Designing a minibinder against an M24 family metallopeptidase

This site on an M24 family metallopeptidase from Rhodobacterales mixes different kinds of chemistry. A strand offers backbone hydrogen bonds, while the neighbouring helices expose nonpolar side chains among arginines and glutamates. A binder has to cover the nonpolar surface without burying unpaired polar groups.

Target sequence: MTITQDDELQGLSVIGRIVANTVHAMSRALEPGITTQELDEIGRALLDAAGAVSAPEATYDFPGATCISVNEEIAHGIPGARVIKAGDLVNIDVSASKDGFFADTGATFQVPPVK

Starting binder sequence: SDLPEMLEEHFSVSKDKKKGKYADMDFEYYLSKANKKYKIAGKHKAKKMSPKTLKRLKKALDKLKKEGVKVELKESKEGISINLDFDPKDFFNQ

In silico complex, binder last:
């Protein structure tokens, strides 16, 4: 049986939807008082539920399932004890794989309330 | 509103980190091909989420329910089962 190009599109579509949905759901957990570690734990639960594996963690032992950068943090923010506050700019970057297909998505969110 | 405002975004897909036919698929084309509902369904494994983090997850899932996403969350001693059914096109096209 020959693997077709439709299988490639399906695999890319599946993992792409998984990471997009994960960023979306994580953004709904953004509120003052959540730590970046707590937010990352939510991201991990969502990836696990979808059968996807964190690419930074699997590829280079990144100490988190997701990259979460707050305000002045430029990239590859490591989830930890930092407490997110109202008005913070938070970048959520989710990179994951499933069945050999990789996707990477991220977005920056401003945490309400904003004055 | 109480929801965070999305200010920036990026998206990419690839196969085995090698370039394939769709390796540099642009976001708009991807959305046109990925416009099927897809469930996040399964079980978060063994390690229990702290009560505080679980409460935050439930709050986030409730917000998704209010947005029209079908959400199921089941807790058991084996772990947490999550089932989400929504179209990411509805999120990224806002």
């Amino acid at each position: 049986m020959t693997i077709t190009q439709d299988d490639e599109l399906q695999g890319l579509s599946v993992i792409g939807r998984i990471v997009a949905n994960t960023v979306h759901a994580m953004s709904r957990a953004l509120e003052p008082g959540i730590t970046t570690q707590e937010l990352d734990e939510i991201g991990r639960a969502l990836l696990d539920a979808a059968g996807a594996v964190s690419a930074p963690e699997a590829t280079y032992d990144f100490p988190g399932a997701t990259c979460i950068s707050v305000n002045e943090e430029i990239a590859h923010g490591i989830p930890g004890a930092r407490v997110i506050k109202a008005g913070d700019l938070v970048n959520i970057d989710v990179s994951a794989s499933k069945d050999g297909f990789f996707a990477d998505t991220g977005a920056t969110f401003q945490v309400p309330p904003v004055k | 509103s109480d929801l965070p405002e999305m200010l920036e975004e990026h998206f990419s897909v690839s196969k085995d980190k090698k370039k394939g036919k769709y390796a540099d698929m642009d976001f708009e084309y991807y959305l046109s091909k990925a416009n099927k509902k897809y469930k996040i369904a399964g079980k978060h494994k063994a390690k229990k989420m702290s009560p505080k983090t679980l409460k935050r997850l439930k709050k986030a899932l409730d917000k998704l329910k209010k947005e029209g996403v079908k959400v199921e969350l089941k807790e058991s001693k084996e772990g947490i089962s999550i089932n989400l059914d929504f179209d990411p096109k509805d999120f990224f096209n806002q």

The 94-residue starting design pairs its first strand with the target's strand and lays helices and loops over the adjoining surface. Each candidate is made from the best design so far, called the parent. All structures and binding effects described here come from computation, not measurement.

Candidate 1. Judged against the parent, K37E confers essentially no change in predicted binding. Neither lysine nor glutamate at this binder loop position keeps a lasting contact with the target, which probably explains why reversing the charge matters so little. The starting design remains the parent.

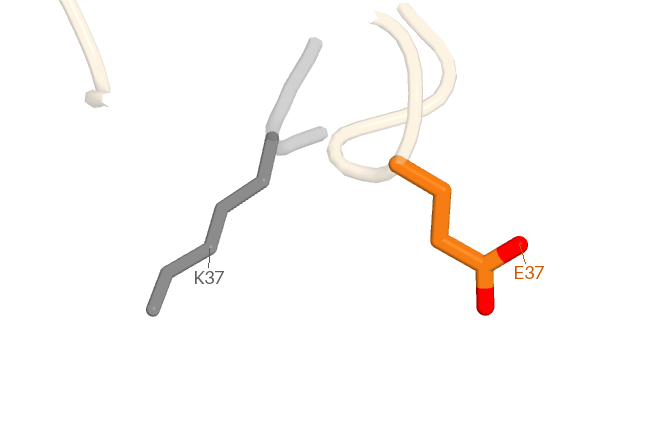
K37E with the old binder overlaid on the new pose, the old side chain gray and the new one orange; target residues, blue in close-ups, are too distant to appear. These views use one predicted model apiece and draw its polar contacts as dashes; the text goes by what most predictions agree on, which may be fewer bonds.

Candidate 2. Bearing M6D and K37Y, the binder is predicted to bind less strongly. Met6, in its first strand, rests against target Ala107 and Phe109, and the short, charged aspartate gives up both contacts. Binder Tyr37 only grazes the target. Lost nonpolar packing is a plausible cause, though neither replacement is tested alone. Both are dropped.

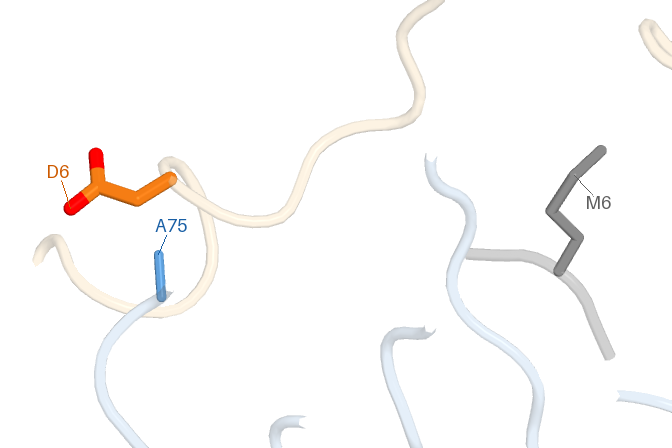
M6D with target Ala75, the old binder overlaid on the new pose.

Candidate 3. K17E makes no appreciable difference to modelled complex formation. In this binder loop, glutamate hydrogen-bonds to target Thr59 and lies against target Phe102 just as lysine does, suggesting that these contacts do not depend on the sign of the charge. The parent stays.

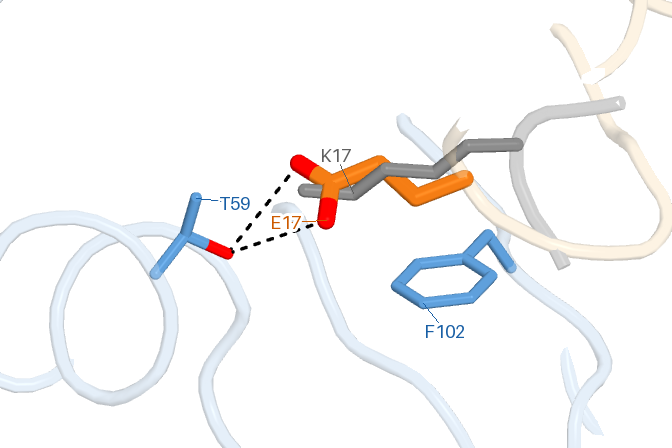
K17E beside target Thr59 and Phe102.

Candidate 4. With R56Y and L57W in place, predicted binding is about the same as for the parent. Both sit in the binder's second helix. Tyr56 loses the arginine's salt bridges to target Glu31 and Glu38 but still hydrogen-bonds to the target backbone. Binder Trp57 reaches beyond target Ile42 to Ala25 and Leu46. Wider nonpolar contact may offset the lost charge pairs. Neither replacement is kept.

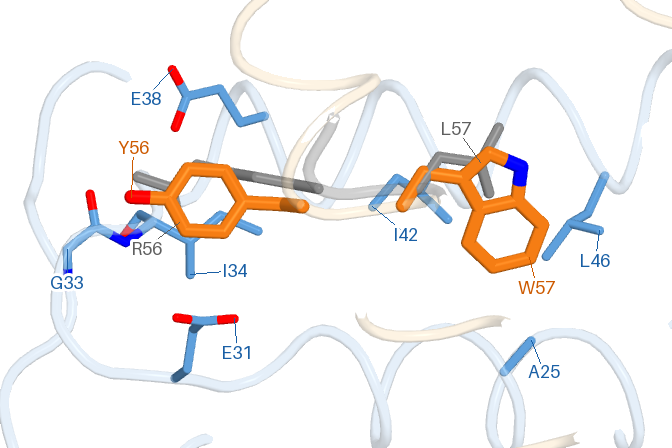
R56Y and L57W among target Ala25, Glu31, Gly33, Ile34, Glu38, Ile42 and Leu46.

Candidate 5. With H10P and K37E in place, the binder is predicted to underperform the parent. His10, in its first strand, hydrogen-bonds to target Asp93 and Asp104 and pairs with the backbone of target Gly106. Proline has neither a polar side chain nor a backbone NH, and these bonds disappear. Since K37E alone is neutral, proline is the likely cause. The pair is dropped.

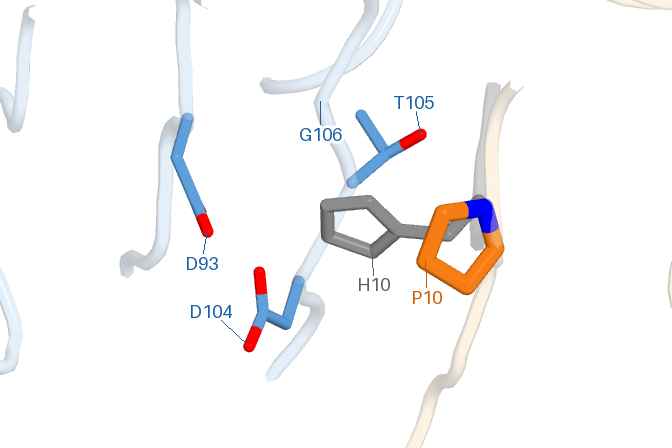
H10P beside target Asp93, Asp104, Thr105 and Gly106.

Candidate 6. Given Y30T and K36E, the candidate is expected to fall short of the parent. Tyr30, in the binder's first helix, covers target Leu12, Ser13 and Gly16, while the loop backbone at binder Lys36 bonds to target Arg17. The candidate docks differently, with its Thr30 backbone bonded to target Asp104 and its Glu36 disengaged. Losing the aromatic ring may undermine the original arrangement. The parent stays.

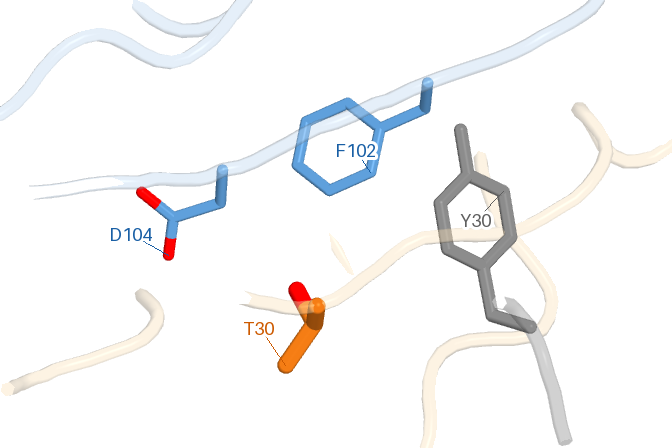
Y30T with target Phe102 and Asp104, the old binder overlaid on the new pose.

Candidate 7. Judged against the parent, K45Y confers improved predicted binding. The binder's loop lysine only brushes target Asp48, and tyrosine brushes Asp48 and Ala49, so local contacts do not explain the gain. Elsewhere, binder Tyr38 moves from target Val14 to Gln10 and Ser13, hinting at an indirect effect on the loop. K45Y is carried forward.

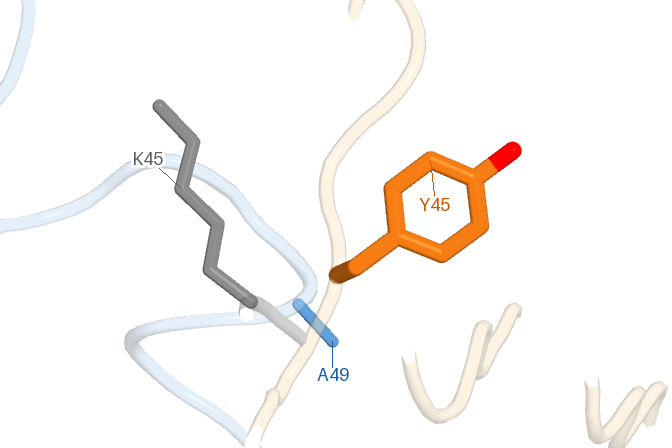
K45Y with target Ala49, the old binder overlaid on the new pose.

Candidate 8. Bearing K17R and F91H, the binder is predicted to bind less strongly. Its loop residue 17 loses contact with target Phe102. In its third helix, Phe91 covers target Val23, His24 and Phe109, whereas the smaller, more polar histidine meets only target Ala20. Either loss of packing could be responsible, and both replacements are dropped.

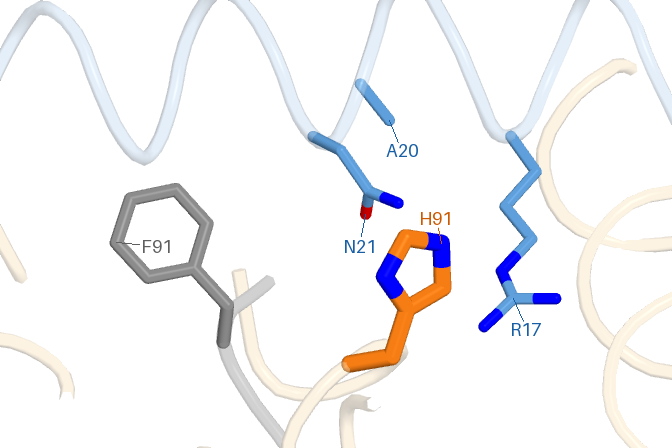
F91H with target Arg17, Ala20 and Asn21, the old binder overlaid on the new pose.

Candidate 9. M6E and A41D together leave modelled complex formation about the same. Binder Glu6 still lies against target Ala107 and Phe109, unlike the earlier aspartate, so reach may matter more here than charge. Binder loop residue 41 loses only a glancing contact with target Lys98. The parent stays.

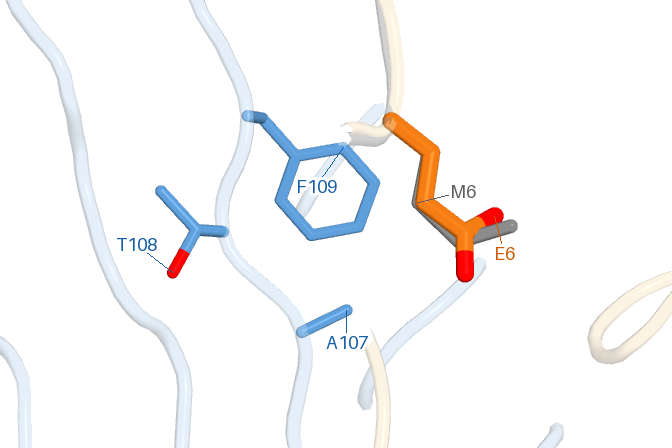
M6E beside target Ala107, Thr108 and Phe109.

Candidate 10. With M25L and A60K in place, predicted binding is far weaker than for the parent. No reliable bound arrangement emerges, so the new contacts are unknown. In the parent, loop residue Met25 only grazes target Leu12, while Ala60 in the second helix sits against target Arg28 and Ala29. Lysine there could crowd the helices and repel the arginine, but its effect is not isolated. Both are dropped.

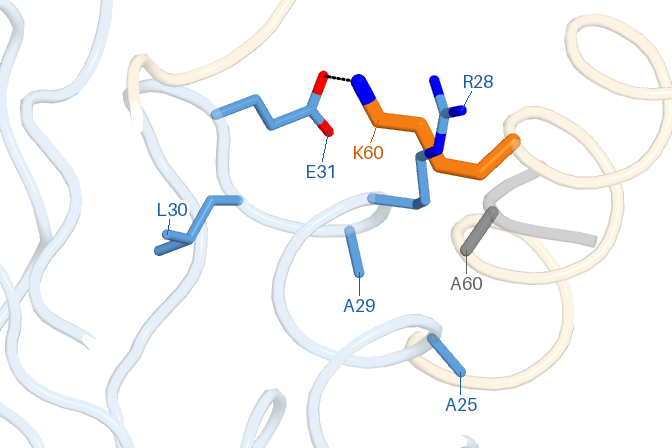
A60K with target Ala25, Arg28, Ala29, Leu30 and Glu31.

Candidate 11. With M6L and E9Y in place, the binder is predicted to outperform the parent. In its first strand, Leu6 keeps contact with target Phe109, and Tyr9 takes over the glutamate's contact with target Ala107. Binder Leu7 also gains packing against target Thr108. A less charged strand may suit this largely nonpolar patch, though the credit cannot be divided. Both are carried forward.

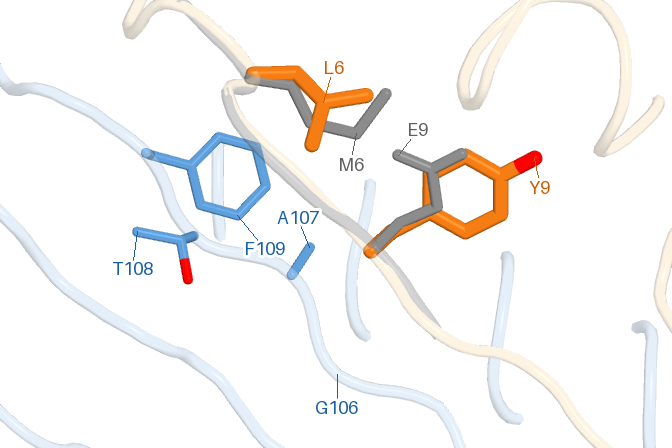
M6L and E9Y along target Gly106, Ala107, Thr108 and Phe109.

Candidate 12. Given Y9L and V13R, the candidate is expected to fall far short of the parent. Binder Val13 fits against target Leu12 and Ala103, whereas arginine merely skims target Phe102. Binder residue 9 moves from target Ala107 to Thr105, and the backbone of binder His10 now pairs with target Asp104, suggesting that the strand has slipped. A long, charged side chain in valine's nonpolar niche could cause this shift, though Y9L may contribute. Neither is kept.

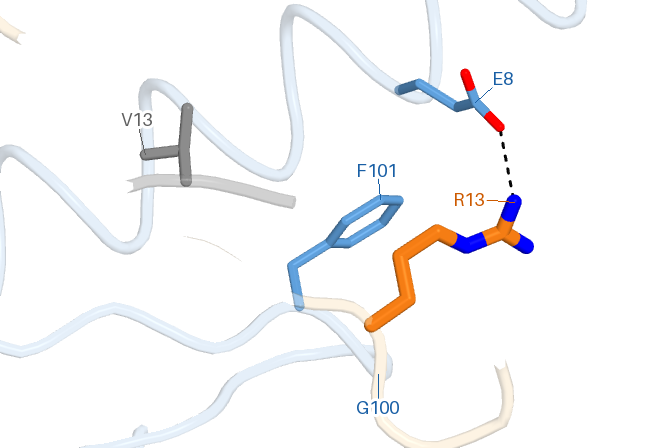
V13R with target Glu8, Gly100 and Phe101, the old binder overlaid on the new pose.

Candidate 13. Judged against the parent, K15I and K36P confer no real change in predicted binding. Both lie in binder loops. Ile15 preserves the lysine's packing against target Glu8 and Phe101, for which a hydrocarbon chain apparently suffices. Binder residue 36 only skims target Arg17 before and after. The parent stays.

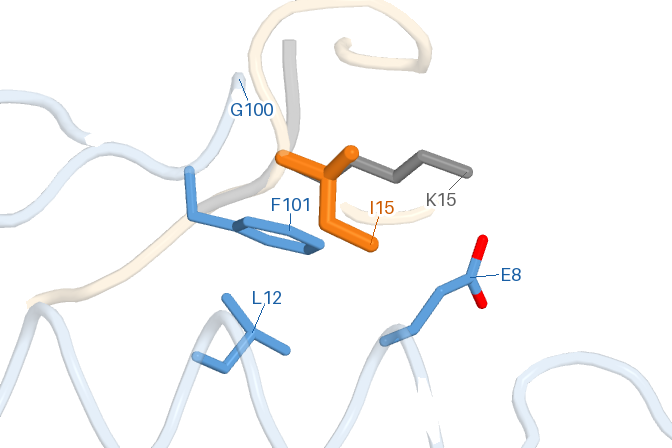
K15I beside target Glu8, Leu12, Gly100 and Phe101.

Candidate 14. Bearing K39I and L84M, the binder is predicted to bind with about unchanged strength. Its loop residue 39 loses a marginal contact with target Val14. In its third strand, Met84 keeps the leucine's contact with target Asn21 and adds Ala25. Contacts lost along the binder's second helix may cancel any benefit. Neither replacement is kept.

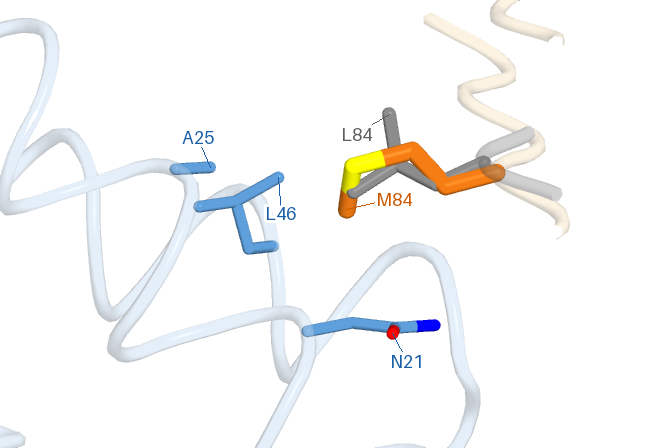
L84M beside target Asn21, Ala25 and Leu46.

Candidate 15. L57M and P88M bring neither a clear gain nor a clear loss in modelled complex formation. Met57, in the binder's second helix, still meets target Ile42, and Met88, in its third, still meets target Arg17 and Ala20. Methionine seems simply to supply equivalent nonpolar surface. The parent stays.

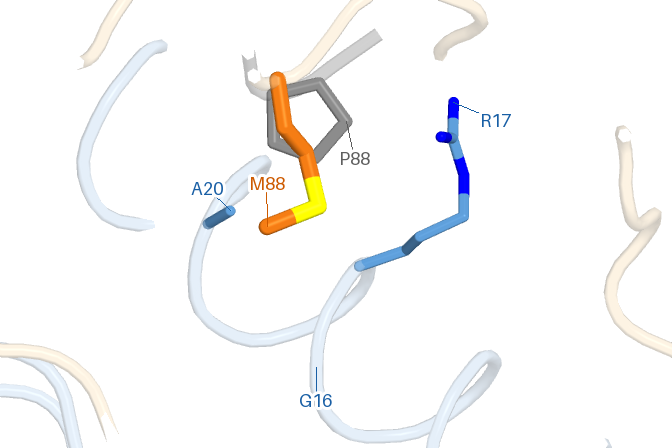
P88M beside target Gly16, Arg17 and Ala20.

Candidate 16. With E5R and I82F in place, predicted binding is weaker than for the parent. Residue 5, in the binder's first strand, keeps its backbone bond to target Gln110. Residue 82, in its third strand, still covers target Ala45, Leu46 and Ala49. These preserved contacts leave the decline unexplained. Both replacements are dropped.

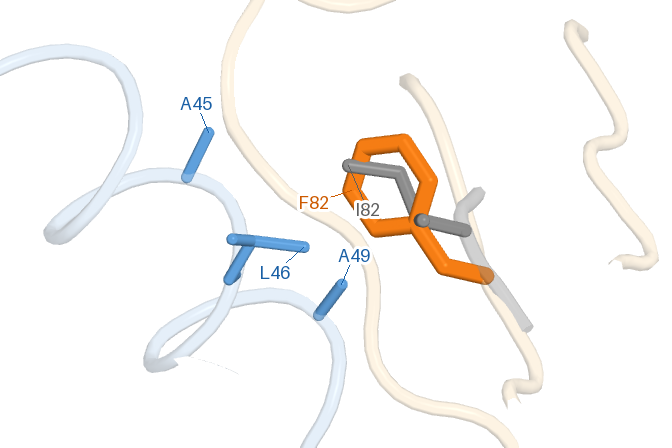
I82F beside target Ala45, Leu46 and Ala49.

Candidate 17. With D2E and N35K in place, the binder is predicted to underperform the parent. Its loop residue 2 grazes target Pro112 either way, while its loop residue 35 loses a faint contact with target Arg17. Repulsion between lysine and that arginine is conceivable, but such marginal contacts give no firm explanation. Neither is kept.

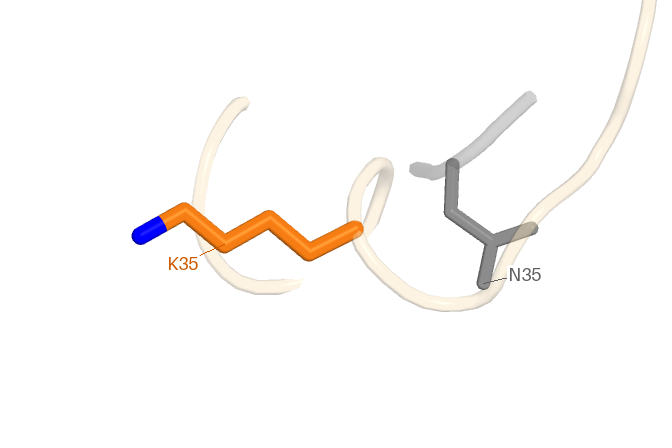
N35K, with no target residue near enough to be drawn.

Candidate 18. Given M25Q and V69N, the candidate is expected to roughly equal the parent. Binder residue 25 loses light contacts with target Leu9 and Leu12, and binder residue 69 still just brushes target His24. Both loop positions probably accept polar amides because they cover little of the target. The parent stays.

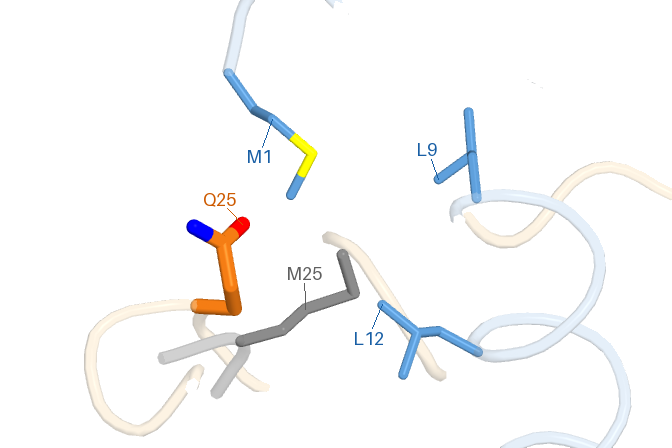
M25Q with target Met1, Leu9 and Leu12.

Candidate 19. Judged against the parent, K52F and R56K confer improved predicted binding. In the binder's second helix, Phe52 gives up the lysine's salt bridge to target Glu38 and finds no lasting partner. Binder Lys56 keeps the arginine's bridge to target Glu38 and its packing against target Ile34, but loses the bridge to Glu31. These local losses do not explain the gain, although new hydrogen bonds from binder loops to target Ser13, Arg17 and Lys98 may contribute. Both replacements are carried forward.

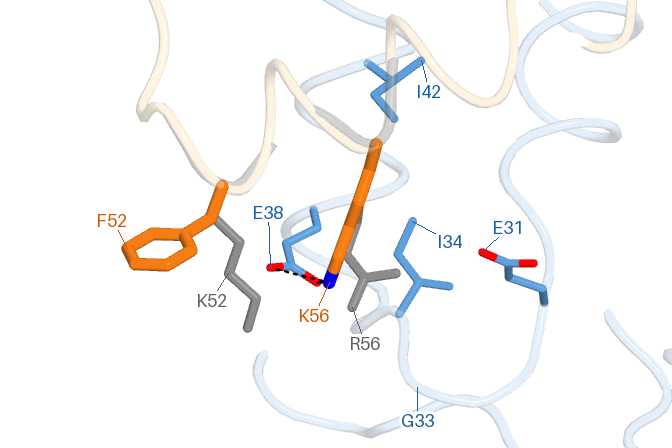
R56K and K52F with target Glu31, Gly33, Ile34, Glu38 and Ile42.

The best design overall is candidate 19, which carries M6L, E9Y, K45Y, K52F and R56K. It is predicted to bind far better than the starting design, and its interface is modelled with confidence.

Final binder sequence: SDLPELLEYHFSVSKDKKKGKYADMDFEYYLSKANKKYKIAGKHYAKKMSPFTLKKLKKALDKLKKEGVKVELKESKEGISINLDFDPKDFFNQ

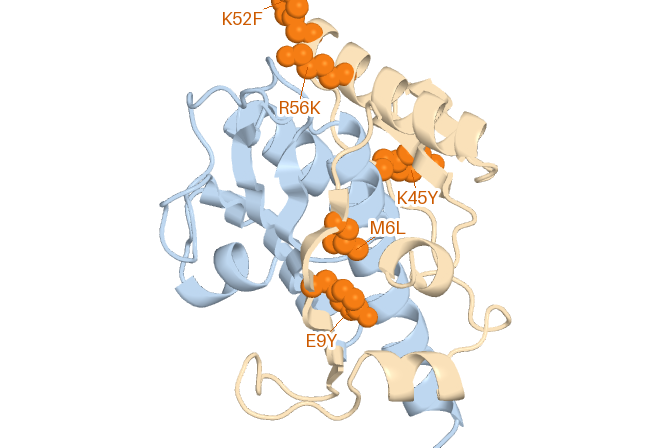
The whole final complex, with the target pale blue, the binder pale orange and side chains that differ from the start as orange spheres.

The predictions favor a binder whose first strand, residues 5 to 14, pairs with the target backbone from Phe102 to Gln110. On that strand they favor His10 for hydrogen bonding to target Asp104, a compact nonpolar Val13 against target Leu12 and Ala103, and Leu6 together with Tyr9 over target Ala107 and Phe109.

Around the strand, the favored binder keeps aromatic Tyr30 against target Ser13 and Gly16, and Phe91 against target His24 and Phe109. Its second helix offers a small Ala60 to target Arg28 and Ala29, and a nonpolar residue 57, with some latitude in size, to target Ile42. Binder Tyr45 and the pairing of Phe52 with Lys56 are also favored, for reasons that direct contacts leave unclear.

The predictions argue most strongly against the combinations that put long positive side chains at binder positions 13 or 60. They also disfavor those with proline at 10, aspartate at 6, or smaller polar residues at 30 or 91, along with E5R plus I82F and D2E plus N35K. Each warning comes from paired replacements, so blame on any single residue remains an inference.